Client: The target is Enhancer of rudimentary homolog, a small, conserved eukaryotic protein. The site is a stretch of beta sheet with its neighboring loops and helices.

Target sequence: MATPKHTIVLLQETASKSTRTFSDFESVSEAMNGICQLYEQRLKQMNPGMRNITYDISELYAFIDQLGDLCCLVYNGYGAYEPHNKQWVKDRVFAHLKRMAQ

Starting nanobody: QVQLQESGGGLVQPGGSLRLSCAASGFTFSISAMGWVRQAPGEGREWVSAISSIDGEIYYADSVKGRFTIARDNVKNTLYLLMDSLKSDDTAVYYCARGRWWNTDKPSTADYWGQGTQVTVSS

Predicted structure:
Amino acid sequence: MATPKHTIVLLQETASKSTRTFSDFESVSEAMNGICQLYEQRLKQMNPGMRNITYDISELYAFIDQLGDLCCLVYNGYGAYEPHNKQWVKDRVFAHLKRMAQ
Amino acid sequence: QVQLQESGGGLVQPGGSLRLSCAASGFTFSISAMGWVRQAPGEGREWVSAISSIDGEIYYADSVKGRFTIARDNVKNTLYLLMDSLKSDDTAVYYCARGRWWNTDKPSTADYWGQGTQVTVSS
């Protein structure tokens, strides 16, 4: 069983630096869930009153691609964090959603 | 299963004090961003106070600065809100929440909430 690694997500939603946000999570799995939930929250904002949000993975990838910036910092267990880019996030988010669908 | 259970609300006179408690379970409390959100009748929810998990930075709403103190006990997995010099405007349901997505100095959202505890300040 893999040891949970503290994970920090740094995100800028648009080209404007005023849209910078961050969140931290107790594990990579929780961080991927957090990114999915952020997208789902945006979908609810666009579709008020919808109780159940569904989307194709390609829609989530487009959301990630359109972000002004995205970086995940994953604790390495030895006092440092390893940075990961959008593509790494896409791969991990796909694996997360596939596991959740089982 | 994440669970947040608030307690300590009640009726208090203006100028009085209360201590709210939130028992947390189902997640690693010590590394989680936590806070208190309140909702007055007919109004939206607002963050009252929050503690960041990364650097321990603490947020207070301007309306409660100097009167309220947030604290956490990582041994007991409990979050507190110490409320002094209470005013009628503080009347609300107070929710314990796990915060996400910090904007500047406070969380913009929460992924789990408690059932809330009523605080009523009446003259």
């Amino acid at each position: 069983m893999a040891t949970p690694k503290h994970t920090i997500v740094l995100l800028q939603e648009t080209a404007s630096k005023s849209t910078r946000t961050f969140s931290d999570f107790e594990s990579v799995s929780e961080a991927m869930n957090g990114i999915c939930q952020l997208y789902e929250q945006r979908l609810k904002q666009m579709n008020p009153g919808m109780r159940n949000i569904t989307y194709d993975i390609s829609e989530l990838y487009a959301f990630i691609d359109q972000l002004g910036d995205l970086c995940c910092l994953v604790y390495n267990g030895y006092g440092a964090y390893e940075p990961h880019n959008k593509q790494w996030v896409k791969d991990r988010v796909f694996a997360h959603l596939k596991r959740m669908a089982q | 299963q994440v669970q947040l259970q608030e307690s300590g609300g009640g009726l208090v006179q203006p100028g009085g004090s209360l201590r709210l408690s939130c028992a947390a379970s189902g997640f690693t409390f010590s590394i989680s961003a936590m806070g208190w959100v309140r909702q007055a009748p007919g109004e939206g929810r607002e963050w009252v106070s929050a503690i960041s998990s990364i650097d321990g930075e603490i947020y207070y709403a301007d309306s409660v600065k100097g009167r309220f103190t947030i604290a956490r006990d990582n041994v007991k997995n409990t979050l507190y809100l110490l409320m002094d010099s209470l005013k009628s405007d503080d009347t609300a349901v107070y929710y314990c929440a796990r915060g996400r997505w910090w904007n500047t100095d406070k969380p913009s959202t929460a992924d789990y909430w408690g059932q809330g505890t009523q605080v009523t300040v009446s003259s």

How do they meet?

Consultant: Every structure and outcome here is a computed prediction, not an assay result. Numbering runs sequentially along each chain, without an antibody scheme. In the nanobody's CDR3, Arg100, Trp101, Trp102 and Asn103 line the target strand from Thr21 to Phe25. Ser53 and Ile54 in CDR2 meet the same strand, while CDR1 reaches target Glu26. Each step mutates the template, meaning the best nanobody so far, and is compared with it.

Client: What happens with arginine in place of Ser53?

Consultant: It is predicted to bind more weakly. Serine hydrogen-bonds to target Asp24, whereas the variant has no reliable placement. Arginine's charge should suit aspartate, so its size may be the problem.

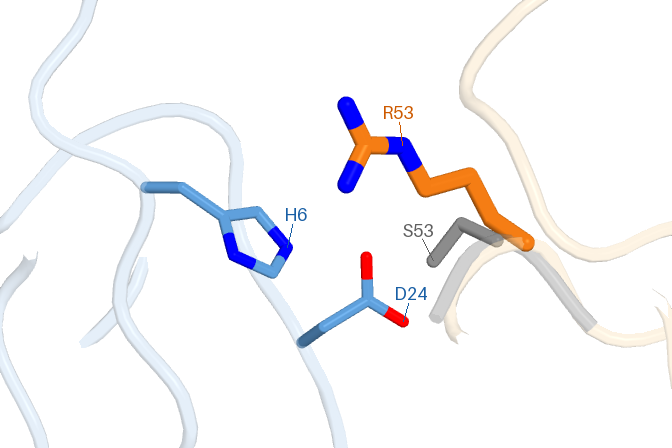
Arginine (orange) in place of Ser53 (gray), with target His6 and Asp24 (blue). Only one of the repeated predictions is pictured each time, with dashes for its possible hydrogen bonds; the text follows the consensus of the predictions, so the two can differ.

Client: And lysine in place of Ile54?

Consultant: That is computed to be unfavorable. Isoleucine rests against target Ile8, Phe22 and Asp24. Lysine's contacts are uncertain, but a charge probably suits this largely greasy patch poorly.

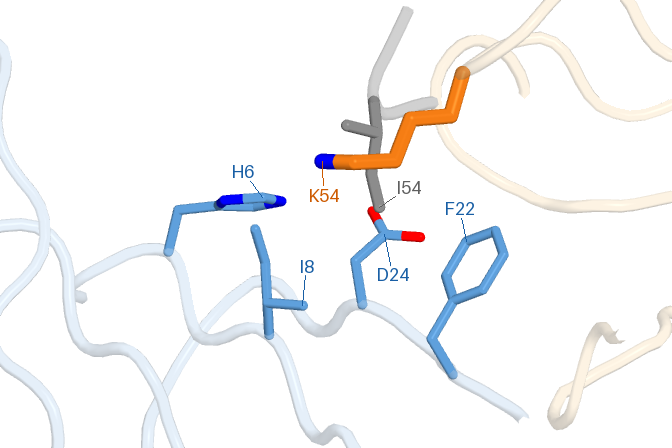
Lysine in place of Ile54, near target Ile8, Phe22 and Asp24.

Client: Methionine in place of Arg100?

Consultant: It comes out behind in the prediction. Arginine lies against target Phe25 and hydrogen-bonds to the backbone of Asp24. Methionine's side chain cannot donate that bond, which may be why no clear binding arrangement emerges.

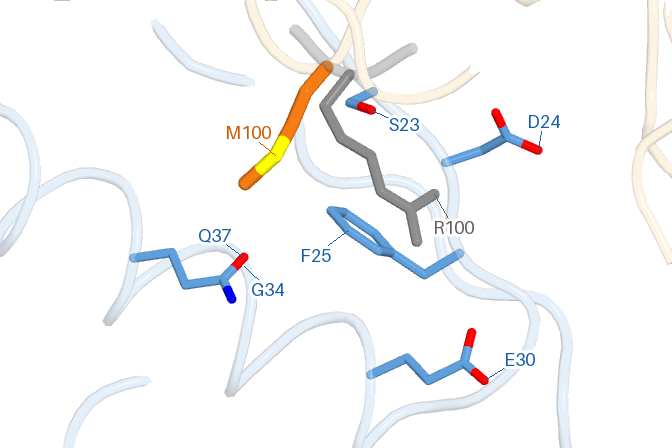
Methionine in place of Arg100, with target Ser23, Asp24 and Phe25.

Client: What about alanine in place of Ile54?

Consultant: This variant is less likely to bind, by the model, and its position is uncertain. A methyl group presumably cannot cover target Ile8 and Phe22 as isoleucine does.

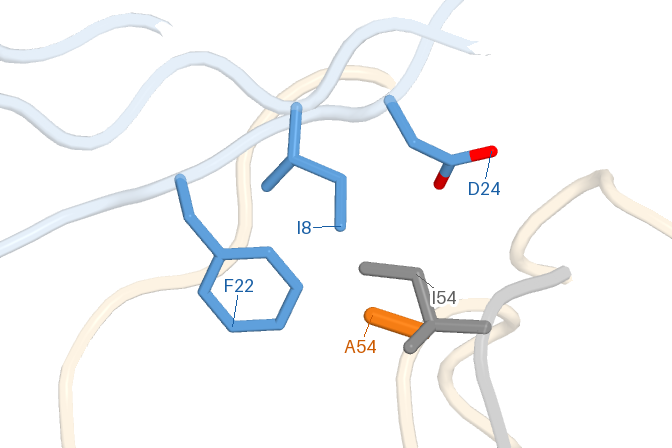
Alanine in place of Ile54, beside target Ile8, Phe22 and Asp24.

Client: Glutamate in place of Arg100, together with valine in place of Trp102?

Consultant: The pair is predicted to destabilize the complex, leaving no dependable structure. Glutamate would bring negative charge near target Asp24, and valine removes the ring system lying on target Phe22. Either could be responsible.

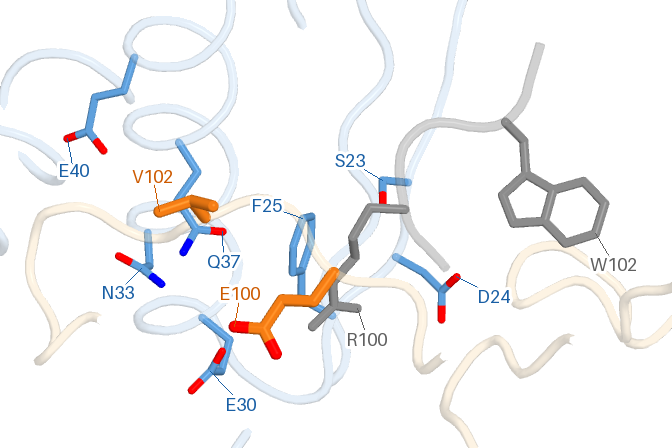
Glutamate in place of Arg100 and valine in place of Trp102, overlaid on the template's pose near target Ser23, Asp24 and Phe25.

Client: Just tyrosine in place of Trp102?

Consultant: Weaker binding is predicted. Tryptophan covers target Phe22 while its backbone hydrogen-bonds to Thr21 and Phe22. The variant cannot be placed with confidence; perhaps the smaller ring supports that pairing less well.

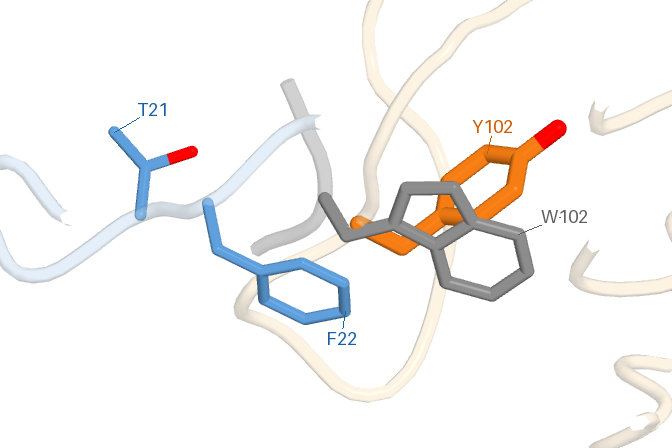
Tyrosine in place of Trp102, overlaid on the template's pose with target Thr21 and Phe22.

Client: Aspartate in place of Ser53?

Consultant: The mutation is computed to be unfavorable. Its contacts are unresolved, but it swaps a hydrogen-bond partner of target Asp24 for a like charge. With arginine also behind, a small neutral group seems preferred.

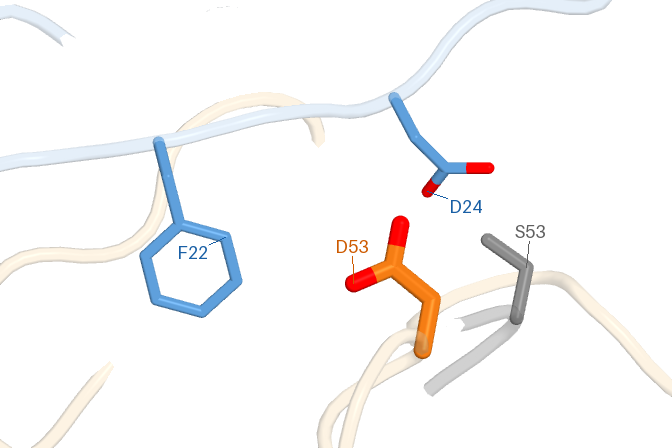
Aspartate in place of Ser53, near target Phe22 and Asp24.

Client: Lysine in place of Arg100?

Consultant: This is predicted to bind more tightly, and it becomes the template. Lysine keeps both the bond to target Asp24's backbone and the contact with Phe25. Nanobody Trp101 gains a backbone pairing with target Phe22 and contact with Phe25, while nanobody Thr109 loses its hydrogen bond to target Gln41. A slimmer positive donor may let the loop settle better.

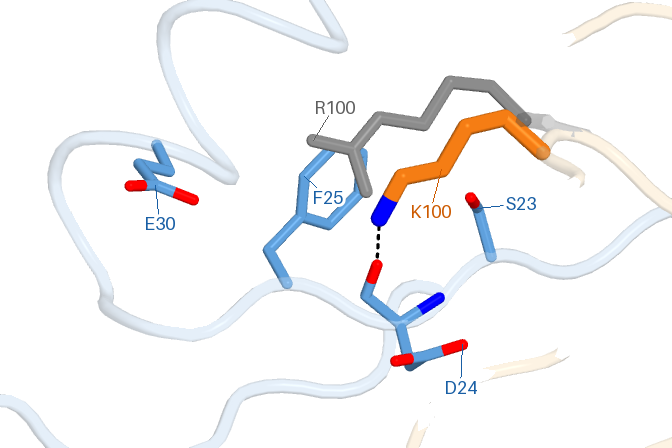
Lysine in place of Arg100, with target Ser23, Asp24 and Phe25.

Client: Asparagine in place of Lys100?

Consultant: It comes out far behind in the prediction, with no trustworthy placement. Asparagine can donate hydrogen bonds, but probably lacks the reach or charge that suits lysine to target Asp24.

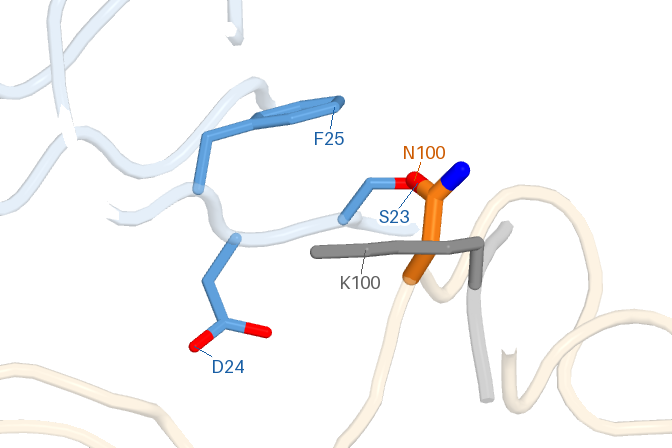
Asparagine in place of Lys100, beside target Ser23, Asp24 and Phe25.

Client: How about tyrosine in place of Arg98, in CDR3?

Consultant: Binding is much less likely, by the model. Arginine only grazes target Glu26 and the variant's arrangement is unclear, so the contacts do not explain it. Arginine might support the loop's shape or complement the acidic surface.

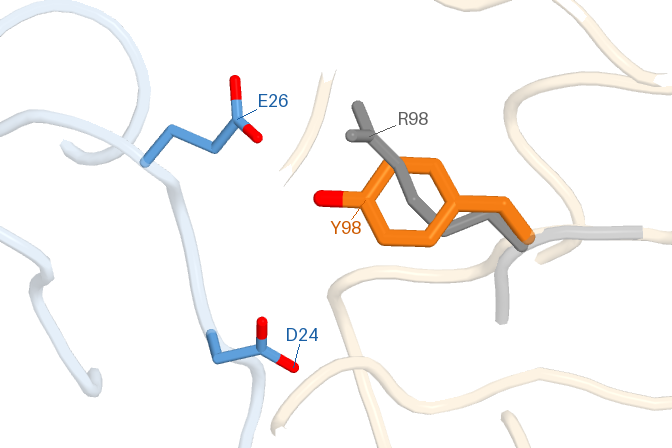
Tyrosine in place of Arg98, overlaid on the template's pose near target Asp24 and Glu26.

Client: Leucine in place of Ile31, in CDR1?

Consultant: Much tighter binding is predicted, and the mutation is carried forward. Isoleucine at this stage touches target His6 and bonds to it through the backbone. Leucine keeps only the packing, while nanobody Asn103 picks up a hydrogen bond to target Thr21. Different branching may fit better, though these contacts hardly explain so large a gain.

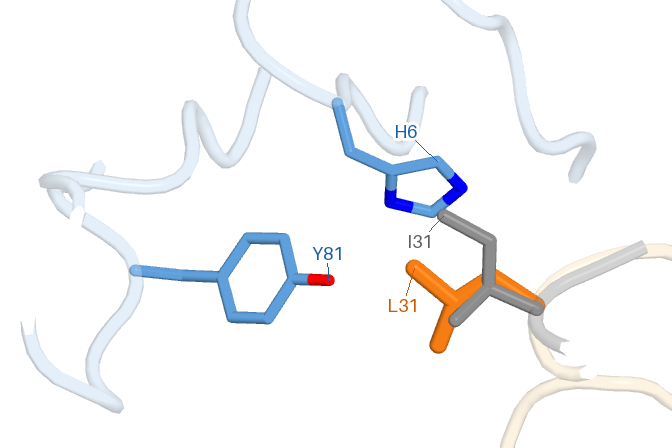
Leucine in place of Ile31, with target His6 and Tyr81.

Client: Isoleucine in place of Thr28, plus tyrosine in place of Trp101?

Consultant: Together they are predicted to destabilize the complex greatly, and no convincing fit emerges. Threonine, in CDR1, hydrogen-bonds to target Glu26 through both backbone and hydroxyl, and isoleucine has no hydroxyl. Tryptophan nestles among target Val9, Thr21, Ser23, Phe25, Gly34 and Leu38, a space tyrosine may underfill. This step cannot separate the effects.

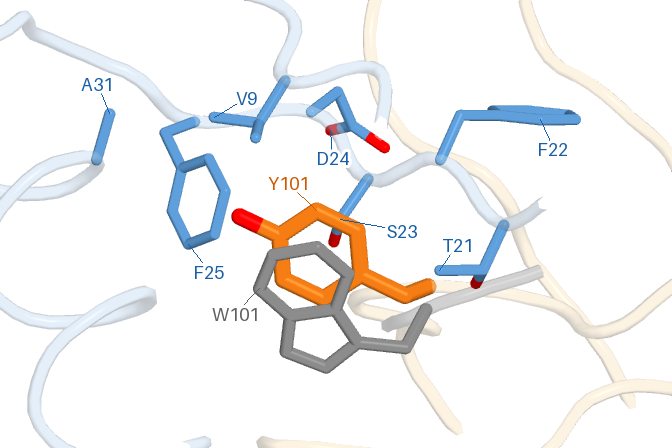
Tyrosine in place of Trp101, overlaid on the template's pose among target Val9, Thr21, Ser23 and Phe25.

Client: And tyrosine in place of Trp102 on the current template?

Consultant: Here it is computed to be strongly unfavorable. Again the variant has no settled position, which suggests that target Phe22 prefers tryptophan's broader surface.

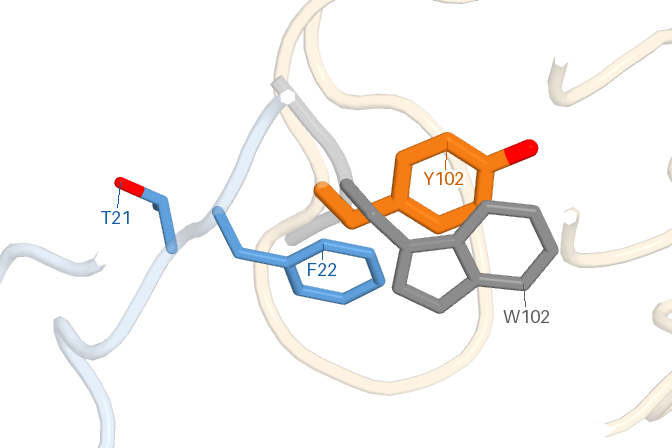
Tyrosine in place of Trp102, beside target Thr21 and Phe22.

Client: Valine in place of Ile54, with arginine in place of Trp101?

Consultant: This variant is predicted to bind far more weakly, and its contacts cannot be assigned. Valine offers less surface to target Ile8 and Phe22, and arginine would put charge near the nonpolar target residues Val9 and Leu38. Both may contribute.

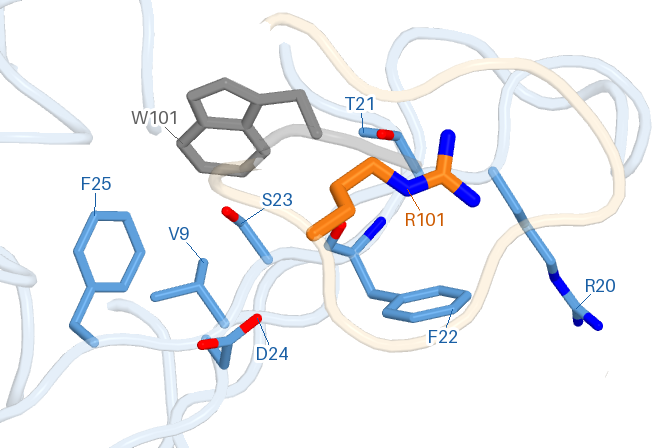
Arginine in place of Trp101, overlaid on the template's pose among target Val9, Thr21, Ser23 and Phe25.

Client: Phenylalanine in place of Ser32, with valine in place of Ile54?

Consultant: The prediction puts this pair far behind. Serine, in CDR1, merely brushes target Asp24 and Glu26, whereas phenylalanine presses against both, plus His6 and Phe25. But the nanobody shifts, its Val54 has no steady contact, and its Thr28 loses the bonds to target Glu26. The ring may wedge the partners out of alignment, although valine could share the blame.

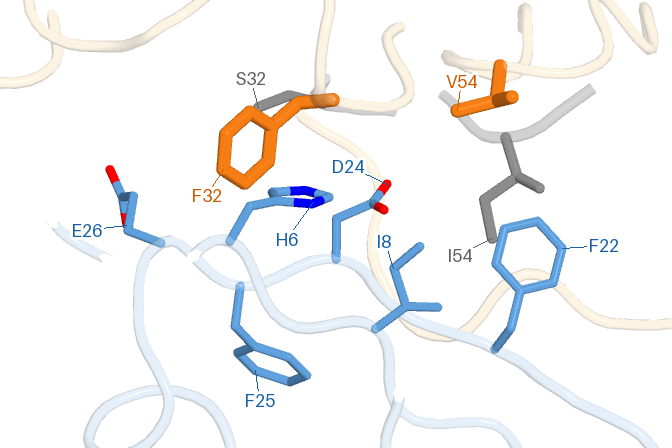
Phenylalanine in place of Ser32 and valine in place of Ile54, with target His6, Ile8, Phe22 and Asp24 to Glu26.

Client: Tyrosine in place of Gly99?

Consultant: By the model, it is far less likely to bind. Glycine scarcely meets target Asp24, and the variant's placement is doubtful, so contacts say little. CDR3 may need glycine's small size or backbone freedom.

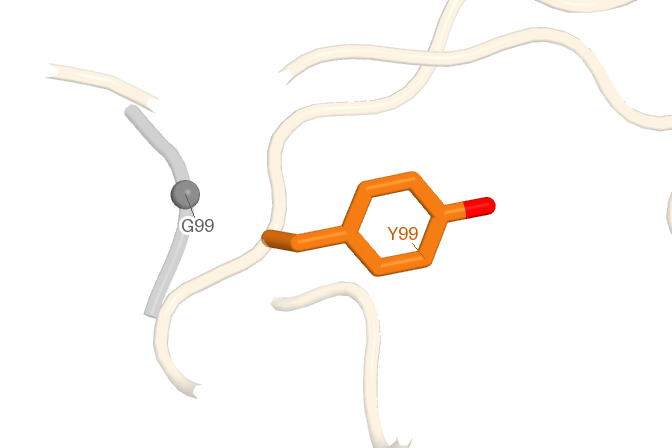
Tyrosine in place of Gly99, with no target residue near enough to draw.

Client: Serine in place of Ala33, plus tyrosine in place of Asn103?

Consultant: They are predicted to stabilize the complex, and both join the template. Asparagine hydrogen-bonds to target Thr21; tyrosine instead spreads over target Glu13, Thr19, Arg20 and Thr21 and hydrogen-bonds to Glu13 and Arg42. A ring with a polar tip plausibly suits this charged patch. In CDR1, serine loses alanine's backbone bond to target Asp24 and only skims Phe22 and Asp24. Nanobody Phe27 gains contact with target Glu26, while Ile54 leaves target Ile8 and Trp101 loses its backbone bond to target Thr21. This step alone credits neither mutation.

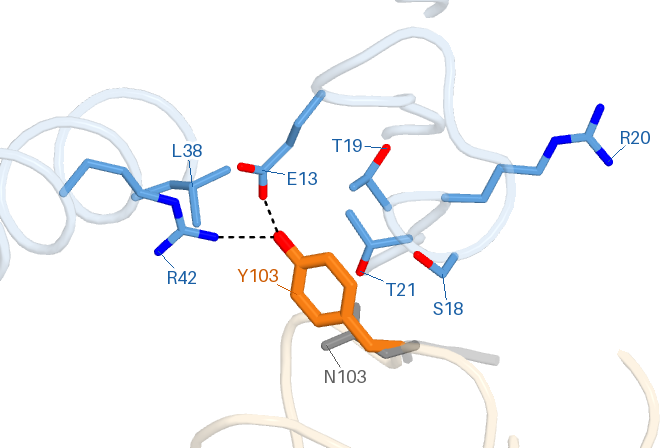
Tyrosine in place of Asn103, with target Glu13, Thr19, Arg20, Thr21 and Arg42.

Client: Serine in place of Tyr103?

Consultant: It is predicted to bind more weakly. Serine bonds to target Thr21 but gives up the ring's packing and the bonds to Glu13 and Arg42. The preceding changes at nanobody Phe27, Ile54 and Trp101 reverse, and Trp101 loses contact with target Gly34. Since nanobody Ser33 stays, tyrosine itself appears to help.

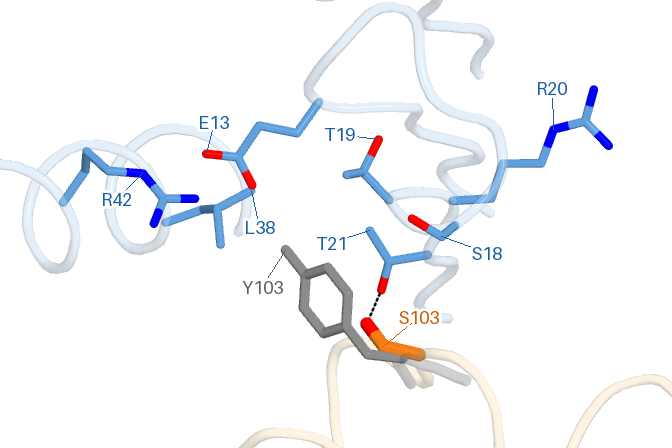
Serine in place of Tyr103, near target Glu13, Thr19, Arg20, Thr21 and Arg42.

Client: Lysine in place of Ser32?

Consultant: That is computed to be highly unfavorable, with no well-defined complex. Serine's light contact with target Asp24 and Glu26 might seem to invite a positive charge. As the phenylalanine variant also suggests, there may be too little room.

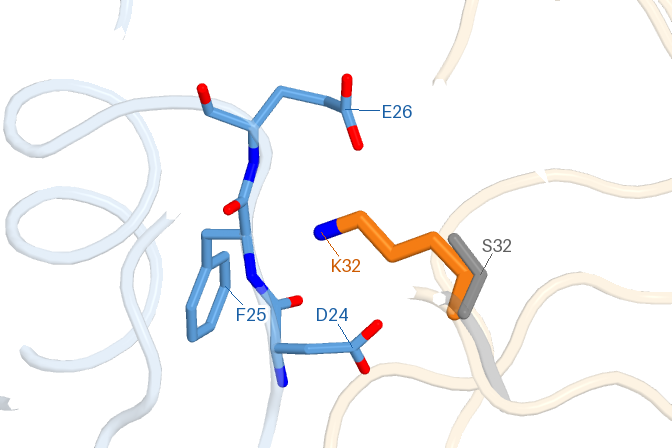
Lysine in place of Ser32, overlaid on the template's pose with target Asp24, Phe25 and Glu26.

Client: Which design is best overall?

Consultant: The nanobody carrying Leu31, Ser33, Lys100 and Tyr103. It is predicted to bind far more tightly than the start, with a confidently modelled interface.

Its sequence: QVQLQESGGGLVQPGGSLRLSCAASGFTFSLSSMGWVRQAPGEGREWVSAISSIDGEIYYADSVKGRFTIARDNVKNTLYLLMDSLKSDDTAVYYCARGKWWYTDKPSTADYWGQGTQVTVSS

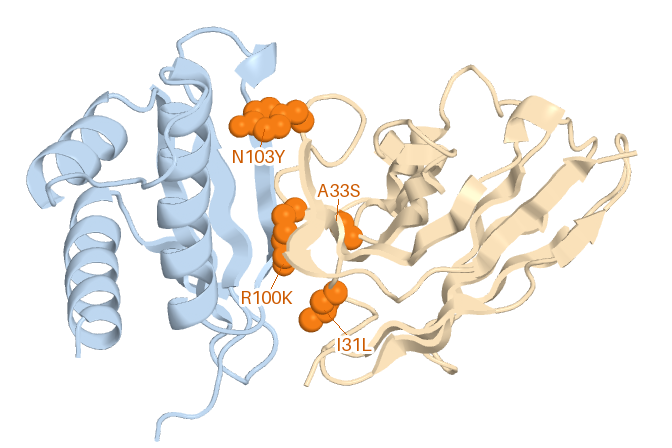
The whole complex, with the target pale blue, the nanobody pale orange and side chains that differ from the start as orange spheres.

Client: So what does this target want from a binder?

Consultant: The predictions favor a CDR3 that pairs its backbone with the target strand around Phe22 and presents large aromatic side chains. Trp101 fills the space between the target's sheet and helix, Trp102 covers target Phe22, and Tyr103 reaches target Glu13 and Arg42. Beside them, a long positive donor at 100, preferably lysine, meets target Asp24's backbone.

Around that core, they favor leucine at 31 against target His6, isoleucine at 54 against target Phe22, and a small neutral serine at 53. Nanobody Thr28 supplies a hydroxyl to target Glu26, though it and Trp101 are changed only in pairs, and Ser33's own contribution is unknown.

They disfavor bulk at nanobody positions 32 and 99, charge at 53 or 54, smaller side chains at 54 and 101 to 103, and tyrosine in place of Arg98. A residue that hardly contacts the target is not necessarily free to change.